# Side-chain edits in a minibinder against Mini-ribonuclease 3

The target is Mini-ribonuclease 3 from Erysipelotrichales.

Target sequence: MMHSGNVLAFVGDAVLSLQVRQYLVEQGITKTKQLQETSVKFVSAMAQADYMKTLLDRNALTEEEMGIYKRGRNAKSASMAKNADVMSYRIATGFEALWGYLHMEGHQERLDELWKEYIETVEI

Starting binder sequence: MLNAAWDRFRRDFEETLEVNPFTDDQADALVDIFFDADDVAYASPDNSPQGLRDFERLKRQFNRLARRFLAQ

Predicted structure:
């Protein structure tokens, strides 16, 4: 069954959160406040959108992955706080849909590849 | 994929959203058209005749819808 963009993003949010939390703990961060503050560098809509844009600029996605990203990006969302954030939020939902898709379909090697690259783009 | 017409539209779009008091639903509808235009630009890196026609149609659609929303 083909899942909607919002359902895939729902899963992808959890997948990314787990990757981030595990990574930060492995880096030696143990204070809860510091874990929370540092995690924002990966899980904020702006951070996700910025990384997604680099993938798009490099043509790094397969046609299948691009379709999944667009499904998440184009999904109807809950209301947003500001007009200026709308584009970042939509791109981030596409990013999370891609993460959810790769996880649910068992594309773990691809998911790990992209996650390793994402880590390298963020200064903790 | 970027070109001059796309860059100008993107800047105009961002300014339109920044300076006008659209509701969340209105902004969301305008963003849908923006991403459609972005997809056309991405699929037509050499500015094919069909890509240019589709892009101009979407730009007109955006302007028409934005004017309608601001008149409410």
């Amino acid at each position: 069954m083909m899942h909607s963009g919002n359902v895939l993003a729902f899963v992808g949010d959890a997948v990314l959160s787990l990757q981030v939390r595990q990574y930060l703990v492995e880096q030696g961060i143990t204070k809860t406040k510091q874990l929370q503050e540092t995690s924002v560098k990966f899980v904020s809509a702006m951070a996700q959108a910025d990384y997604m844009k680099t993938l798009l600029d490099r043509n790094a996605l397969t046609e299948e992955e691009m379709g999944i990203y667009k499904r998440g990006r184009n999904a109807k969302s809950a209301s947003m706080a500001k007009n200026a954030d709308v584009m970042s939020y939509r791109i981030a939902t596409g990013f999370e849909a891609l993460w959810g898709y790769l996880h649910m379909e068992g594309h773990q090697e691809r998911l790990d590849e992209l996650w390793k690259e994402y880590i390298e783009t963020v200064e903790i | 994929m970027l070109n001059a017409a796309w860059d100008r539209f993107r800047r105009d779009f961002e300014e339109t959203l920044e300076v006008n008091p659209f509701t969340d639903d209105q902004a969301d509808a305008l963003v849908d058209i923006f991403f459609d235009a972005d997809d056309v630009a991405y699929a037509s890196p050499d500015n094919s005749p069909q890509g240019l026609r589709d892009f101009e149609r979407l730009k007109r659609q955006f302007n028409r819808l934005a004017r309608r929303f601001l008149a409410q």

All structures and binding effects described here are computed, and none has been measured.

## Leucine in place of Asp24

Put simply, leucine in place of Asp24 is predicted to make this binder stick to the target about as before. On the binder's second helix, aspartate rests against target Ser79 and Met80, whereas leucine meets Met80 and Asn83, apparently an even trade. The starting design remains the parent sequence, the best so far and the basis for the next mutant.

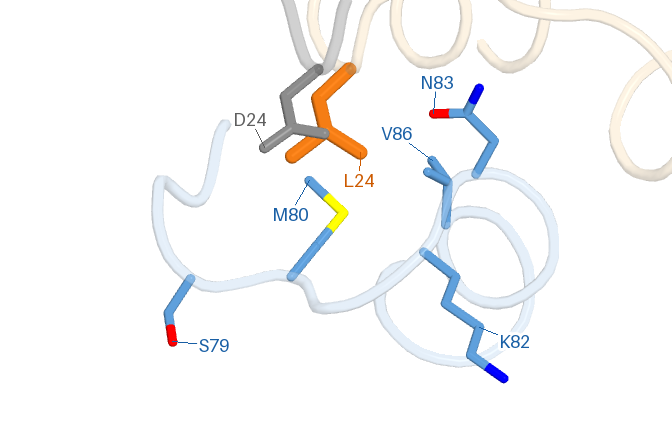
Leucine (new, orange) in place of Asp24 (old, gray), with target residues including Ser79, Met80 and Asn83 in blue. Throughout, dashed lines are the polar contacts of just the one model drawn; the text goes by what most predictions agree on, which may be fewer bonds.

## Tryptophan in place of Phe34, tyrosine in place of Phe35

Should these two edits be made, predicted recognition of the target will deteriorate. On the second helix, Phe34 lies against target Met87, and Phe35 against target Arg73, Arg90 and Ile91. The mutant cannot be placed reliably, so a poor fit for the larger, more polar rings is only an inference. Both phenylalanines stay.

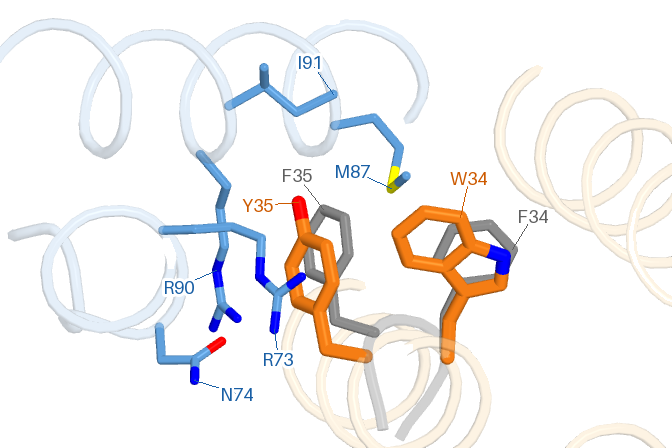
Tryptophan in place of Phe34 and tyrosine in place of Phe35, with target Arg73, Met87, Arg90 and Ile91.

## Isoleucine in place of Phe13, lysine in place of Leu17

This pair of first-helix edits renders the binder neither clearly more nor less potent in the predictions. Phe13 leans on target Met87 and Leu17 grazes target Asn83, while neither replacement holds a lasting contact. Those interactions therefore seem dispensable at this stage, but the parent sequence is unchanged.

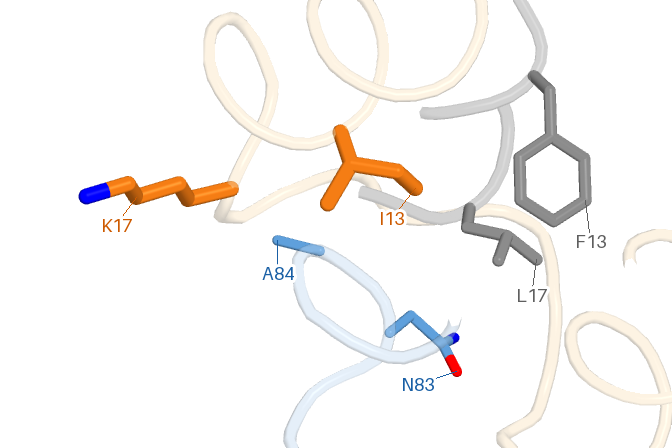
Isoleucine in place of Phe13 and lysine in place of Leu17, with the old binder overlaid on the new pose, beside target Asn83 and Ala84.

## Leucine in place of Asp24, asparagine in place of Asp28

With leucine at 24 and asparagine at 28, predicted binding goes up. On the second helix, Asp28 forms salt bridges with target Lys76 and Arg90; asparagine exchanges them for a hydrogen bond to Arg90. Binder Leu24 touches target Ser79.

Since leucine alone makes little difference, the gain probably depends on asparagine, although the contacts do not explain why giving up salt bridges helps. Both edits enter the parent sequence.

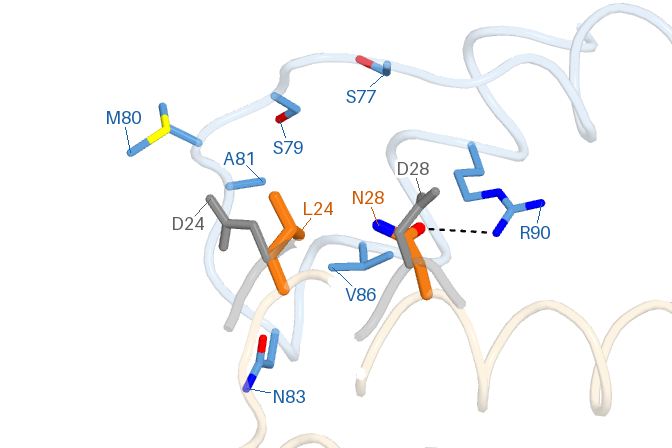
Leucine in place of Asp24 and asparagine in place of Asp28, with target Ser79, Met80, Asn83 and Arg90.

## Leucine in place of Asn28

Leucine in place of Asn28 is predicted to make this binder stick far less tightly. Leucine is similar in size, but its hydrocarbon side chain cannot accept a hydrogen bond from target Arg90. No dependable bound arrangement emerges, which suggests that this position needs a polar group. Asn28 stays.

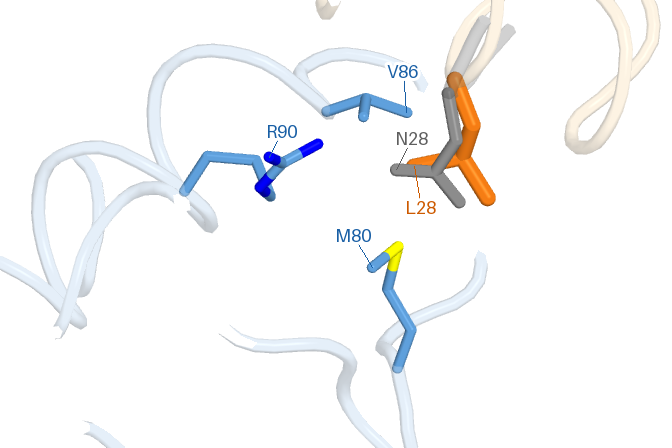
Leucine in place of Asn28, with target Met80, Val86 and Arg90.

## Leucine in place of Asn28, glutamate in place of Asp39

Should both edits be made, predicted recognition will deteriorate sharply. In the parent sequence, Asn28 hydrogen-bonds to target Arg90, and Asp39, farther along the second helix, pairs with target Lys70 and Arg73. The mutant's placement is again uncertain. Leucine alone is already very damaging, so we learn only that glutamate does not rescue it. Neither edit is kept.

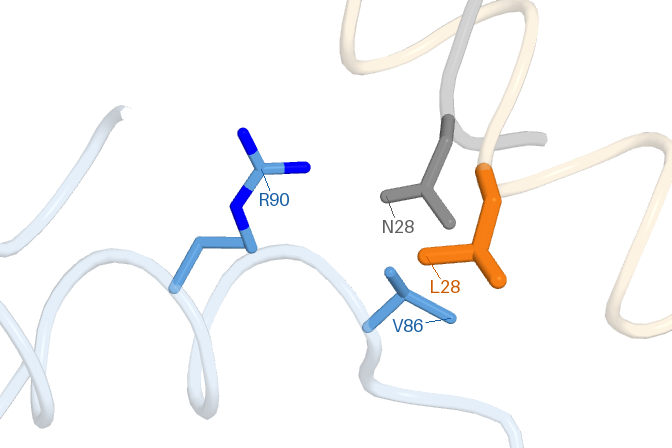
Leucine in place of Asn28, with target Val86 and Arg90.

## Glutamate in place of Asp38

Glutamate in place of Asp38 renders the binder far more potent in the predictions. On the second helix, aspartate has no stable partner. Glutamate lies against target Leu56 and Tyr69, hydrogen-bonds to that tyrosine and forms a salt bridge with target Arg73. The charge is the same, so the likely advantage is the reach of one extra methylene group.

The first helix also gains salt bridges, from binder Arg10 to target Asp57 and from binder Glu14 to target Lys53, although binder Asp7 now sits near the similarly charged Asp57. Glu38 joins the parent sequence.

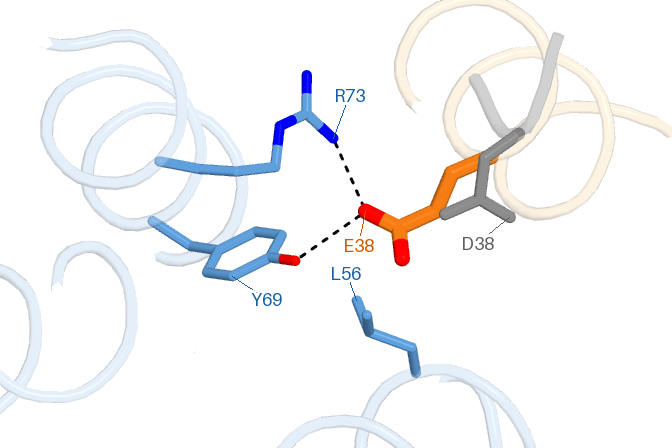
Glutamate in place of Asp38, with target Leu56, Tyr69 and Arg73.

## Lysine in place of Arg10, valine in place of Leu17

With these first-helix edits, computed binding goes down steeply. Lysine preserves arginine's salt bridge to target Asp57, while the shorter valine loses leucine's faint contact with target Asn83 and Ala84. Elsewhere, binder Glu38 stops packing against target Tyr69. These modest changes do not readily explain so large a drop, and neither edit can be singled out. Both are discarded.

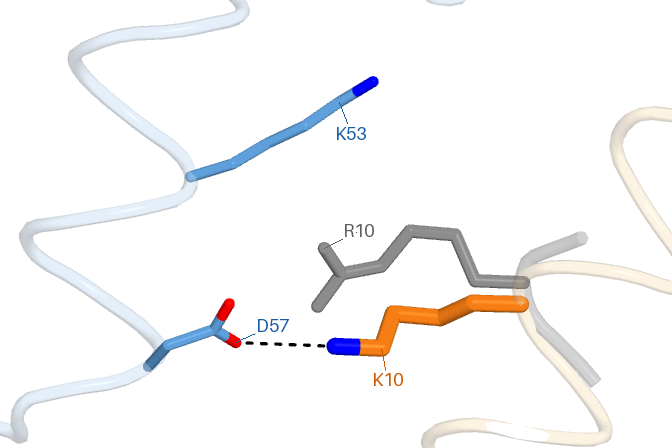
Lysine in place of Arg10, with target Lys53 and Asp57.

## Leucine in place of Phe13, glutamate in place of Asn28

Put simply, these two edits are expected to make the binder stick less tightly. Leucine still touches target Met87, and glutamate turns the hydrogen bonding with target Arg90 into a salt bridge. However, binder Val31 loses contact with that arginine, and binder Arg10 loses its bridge to target Asp57. These losses may outweigh the new charge pair. The parent sequence stands.

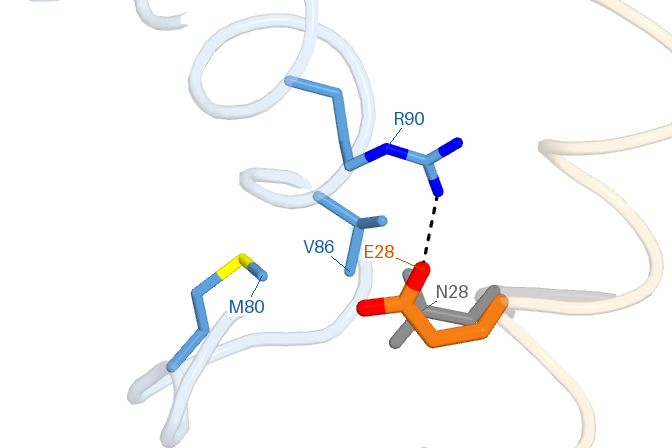
Glutamate in place of Asn28, with target Met80, Val86 and Arg90.

## Tyrosine in place of Phe13, asparagine in place of Glu38

Should this pair be introduced, modelled recognition will deteriorate greatly. Tyrosine keeps phenylalanine's contact with target Met87. Asparagine, shorter than glutamate and uncharged, loses target Leu56 and Tyr69 and only brushes Arg73. That points toward position 38, although the two effects are not separated. Neither edit is retained.

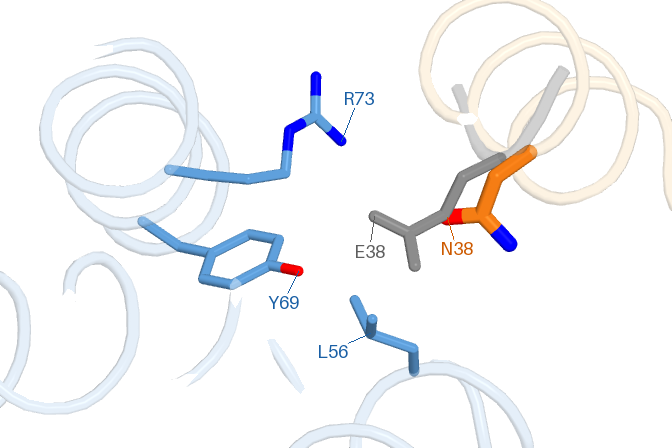
Asparagine in place of Glu38, with target Leu56, Tyr69 and Arg73.

## Asparagine in place of Arg10, alanine in place of Tyr42

Together, these edits are predicted to render the binder much less potent. Arg10 pairs with target Asp57, while Tyr42, on the second helix, nestles against target Leu56, Asn59 and Met66 and hydrogen-bonds to the backbone of Leu61. Neither smaller replacement maintains a contact, so both losses could contribute. Arg10 and Tyr42 stay.

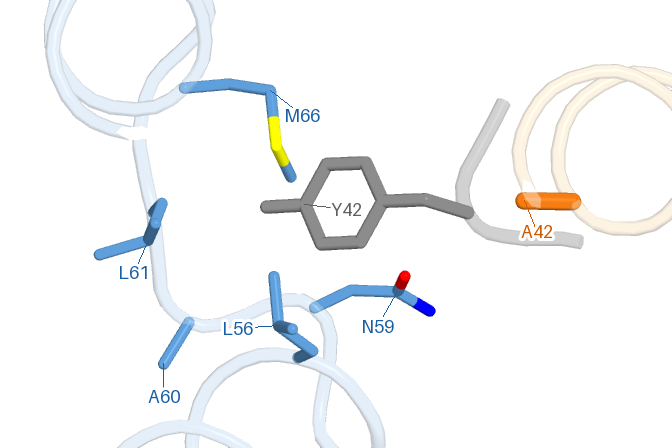
Alanine in place of Tyr42, with target Leu56, Asn59, Leu61 and Met66.

## Arginine in place of Glu14, serine in place of Thr23

What happens to predicted binding with these edits is that it falls a long way. On the first helix, Glu14 pairs with target Lys53 and rests on Met87; arginine reverses the charge and merely skims the methionine. In the binder's loop, threonine and serine both graze target Asn83, making the charge reversal the likelier, though unproven, cause. The mutant is set aside.

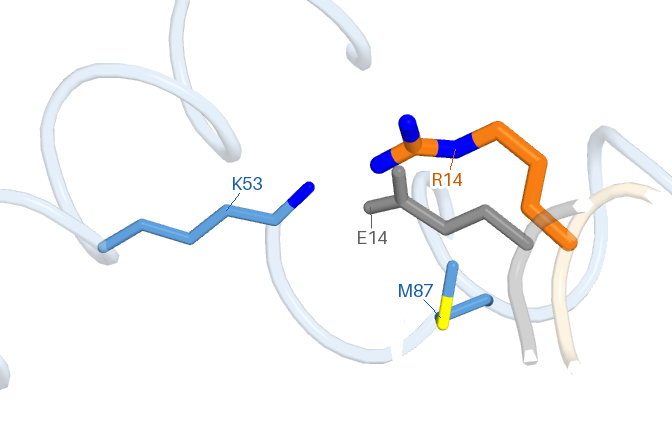
Arginine in place of Glu14, with target Lys53 and Met87.

## Tyrosine in place of Leu17, methionine in place of Glu38

These two edits make the modelled binder stick less tightly. Tyrosine, like leucine, hardly reaches target Asn83. Methionine is long enough to lie against target Arg73, but lacks glutamate's salt bridge to it and the hydrogen bond to target Tyr69. Length alone thus seems insufficient at 38, though tyrosine may share the blame. The parent sequence is unchanged.

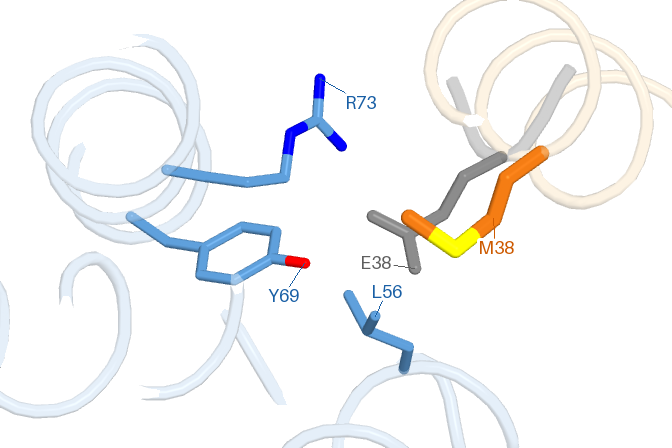
Methionine in place of Glu38, with target Leu56, Tyr69 and Arg73.

## Arginine in place of Asp7, glutamate in place of Ala43

Should these edits be made, predicted recognition will improve. On the first helix, arginine removes a negative charge from beside target Asp57, which it touches only lightly. On the second, glutamate forms a salt bridge with target Lys70 where alanine has no partner. Relief of repulsion and the new attraction may each help, and both edits pass into the parent sequence.

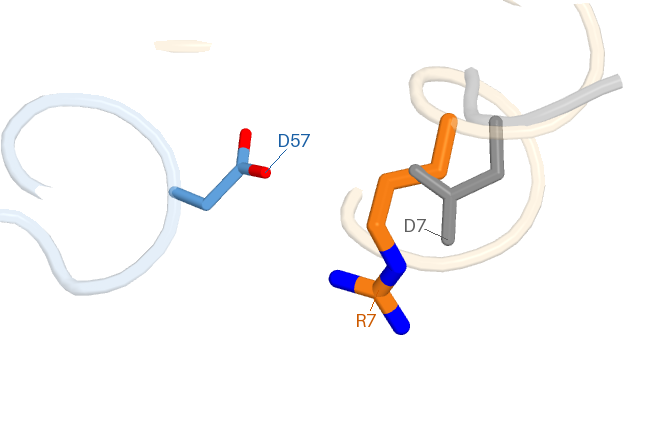
Arginine in place of Asp7, with target Asp57.

## Tryptophan in place of Phe13, serine in place of Phe35

This combination renders the binder far less potent in the calculations, with no trustworthy bound structure. Phe13 contacts target Met87, while Phe35 spans target Arg73, Met87, Arg90 and Ile91. A small, polar serine probably cannot cover that surface, although tryptophan's bulk could also interfere. Both edits are dropped.

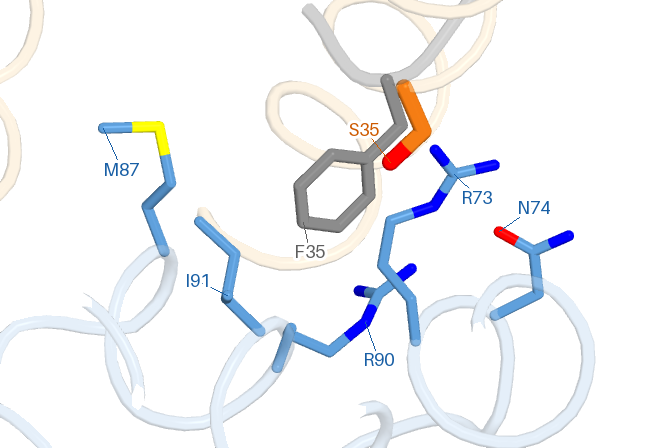
Serine in place of Phe35, with target Arg73, Met87, Arg90 and Ile91.

## Threonine in place of Tyr42

With threonine in place of Tyr42, computed binding goes down sharply. Threonine keeps contact with target Met66 but loses Leu56, Asn59 and the hydrogen bond to Leu61's backbone. Both side chains carry a hydroxyl, so this single edit suggests that the ring's breadth and reach matter. Tyr42 stays.

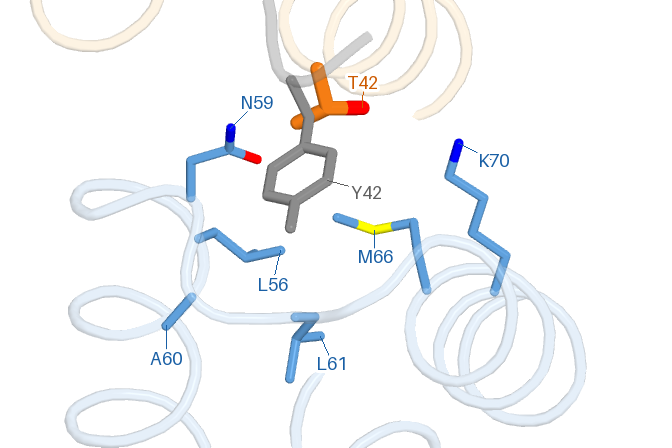
Threonine in place of Tyr42, with target Leu56, Asn59, Leu61 and Met66.

## Phenylalanine in place of Trp6, arginine in place of Glu18

Put simply, these first-helix edits are predicted to make the binder stick more tightly. Phenylalanine gives up tryptophan's glancing contact with target Asp57, and arginine just reaches target Ala84 where glutamate has no steady partner. Binder Asn3 gains a hydrogen bond to the backbone of target Asp57. The edited residues' own contacts explain little, so the benefit may be indirect. Both edits are kept.

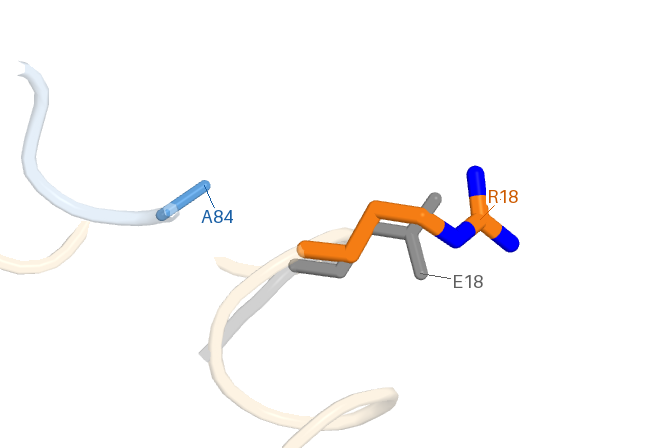
Arginine in place of Glu18, with target Ala84.

## The resulting design

Best sequence overall: MLNAAFRRFRRDFEETLRVNPFTLDQANALVDIFFDAEDVAYESPDNSPQGLRDFERLKRQFNRLARRFLAQ

This binder carries Phe6, Arg7, Arg18, Leu24, Asn28, Glu38 and Glu43. It is predicted to bind far better than the starting design, and its interface is modelled with confidence.

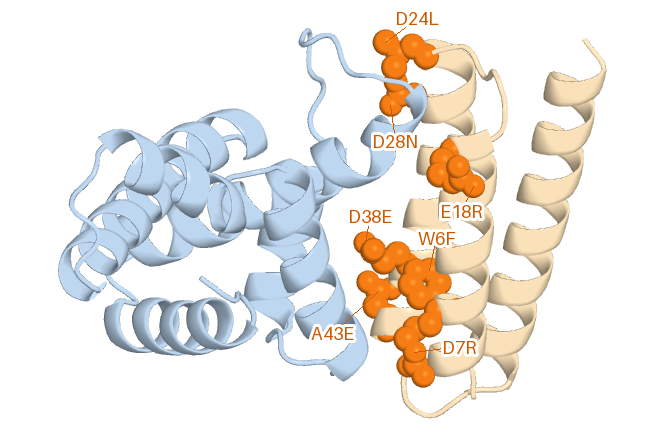
The final complex, with the target pale blue, the binder pale orange and side chains that differ from the start as orange spheres.

## What this target wants from a binder

The predictions favor a second helix with three well-supported features: a long acidic side chain at 38 to reach target Tyr69 and Arg73, tyrosine at 42 to span target Leu56, Asn59 and Met66, and a neutral amide at 28 facing target Arg90. Phenylalanines at 34 and 35 appear to suit the surface around target Met87 and Ile91, though that evidence comes from paired edits.

Around this core, paired edits suggest a preference for complementary charges: binder Arg7 and Arg10 near target Asp57, binder Glu14 opposite target Lys53, and binder Glu43 opposite target Lys70. Binder position 24 accepts either aspartate or leucine.

The predictions argue against leucine at 28, short or uncharged residues at 38 and small residues at 42. More tentatively, they also disfavor shrinking position 35 or placing like charges opposite target Lys53 and Asp57.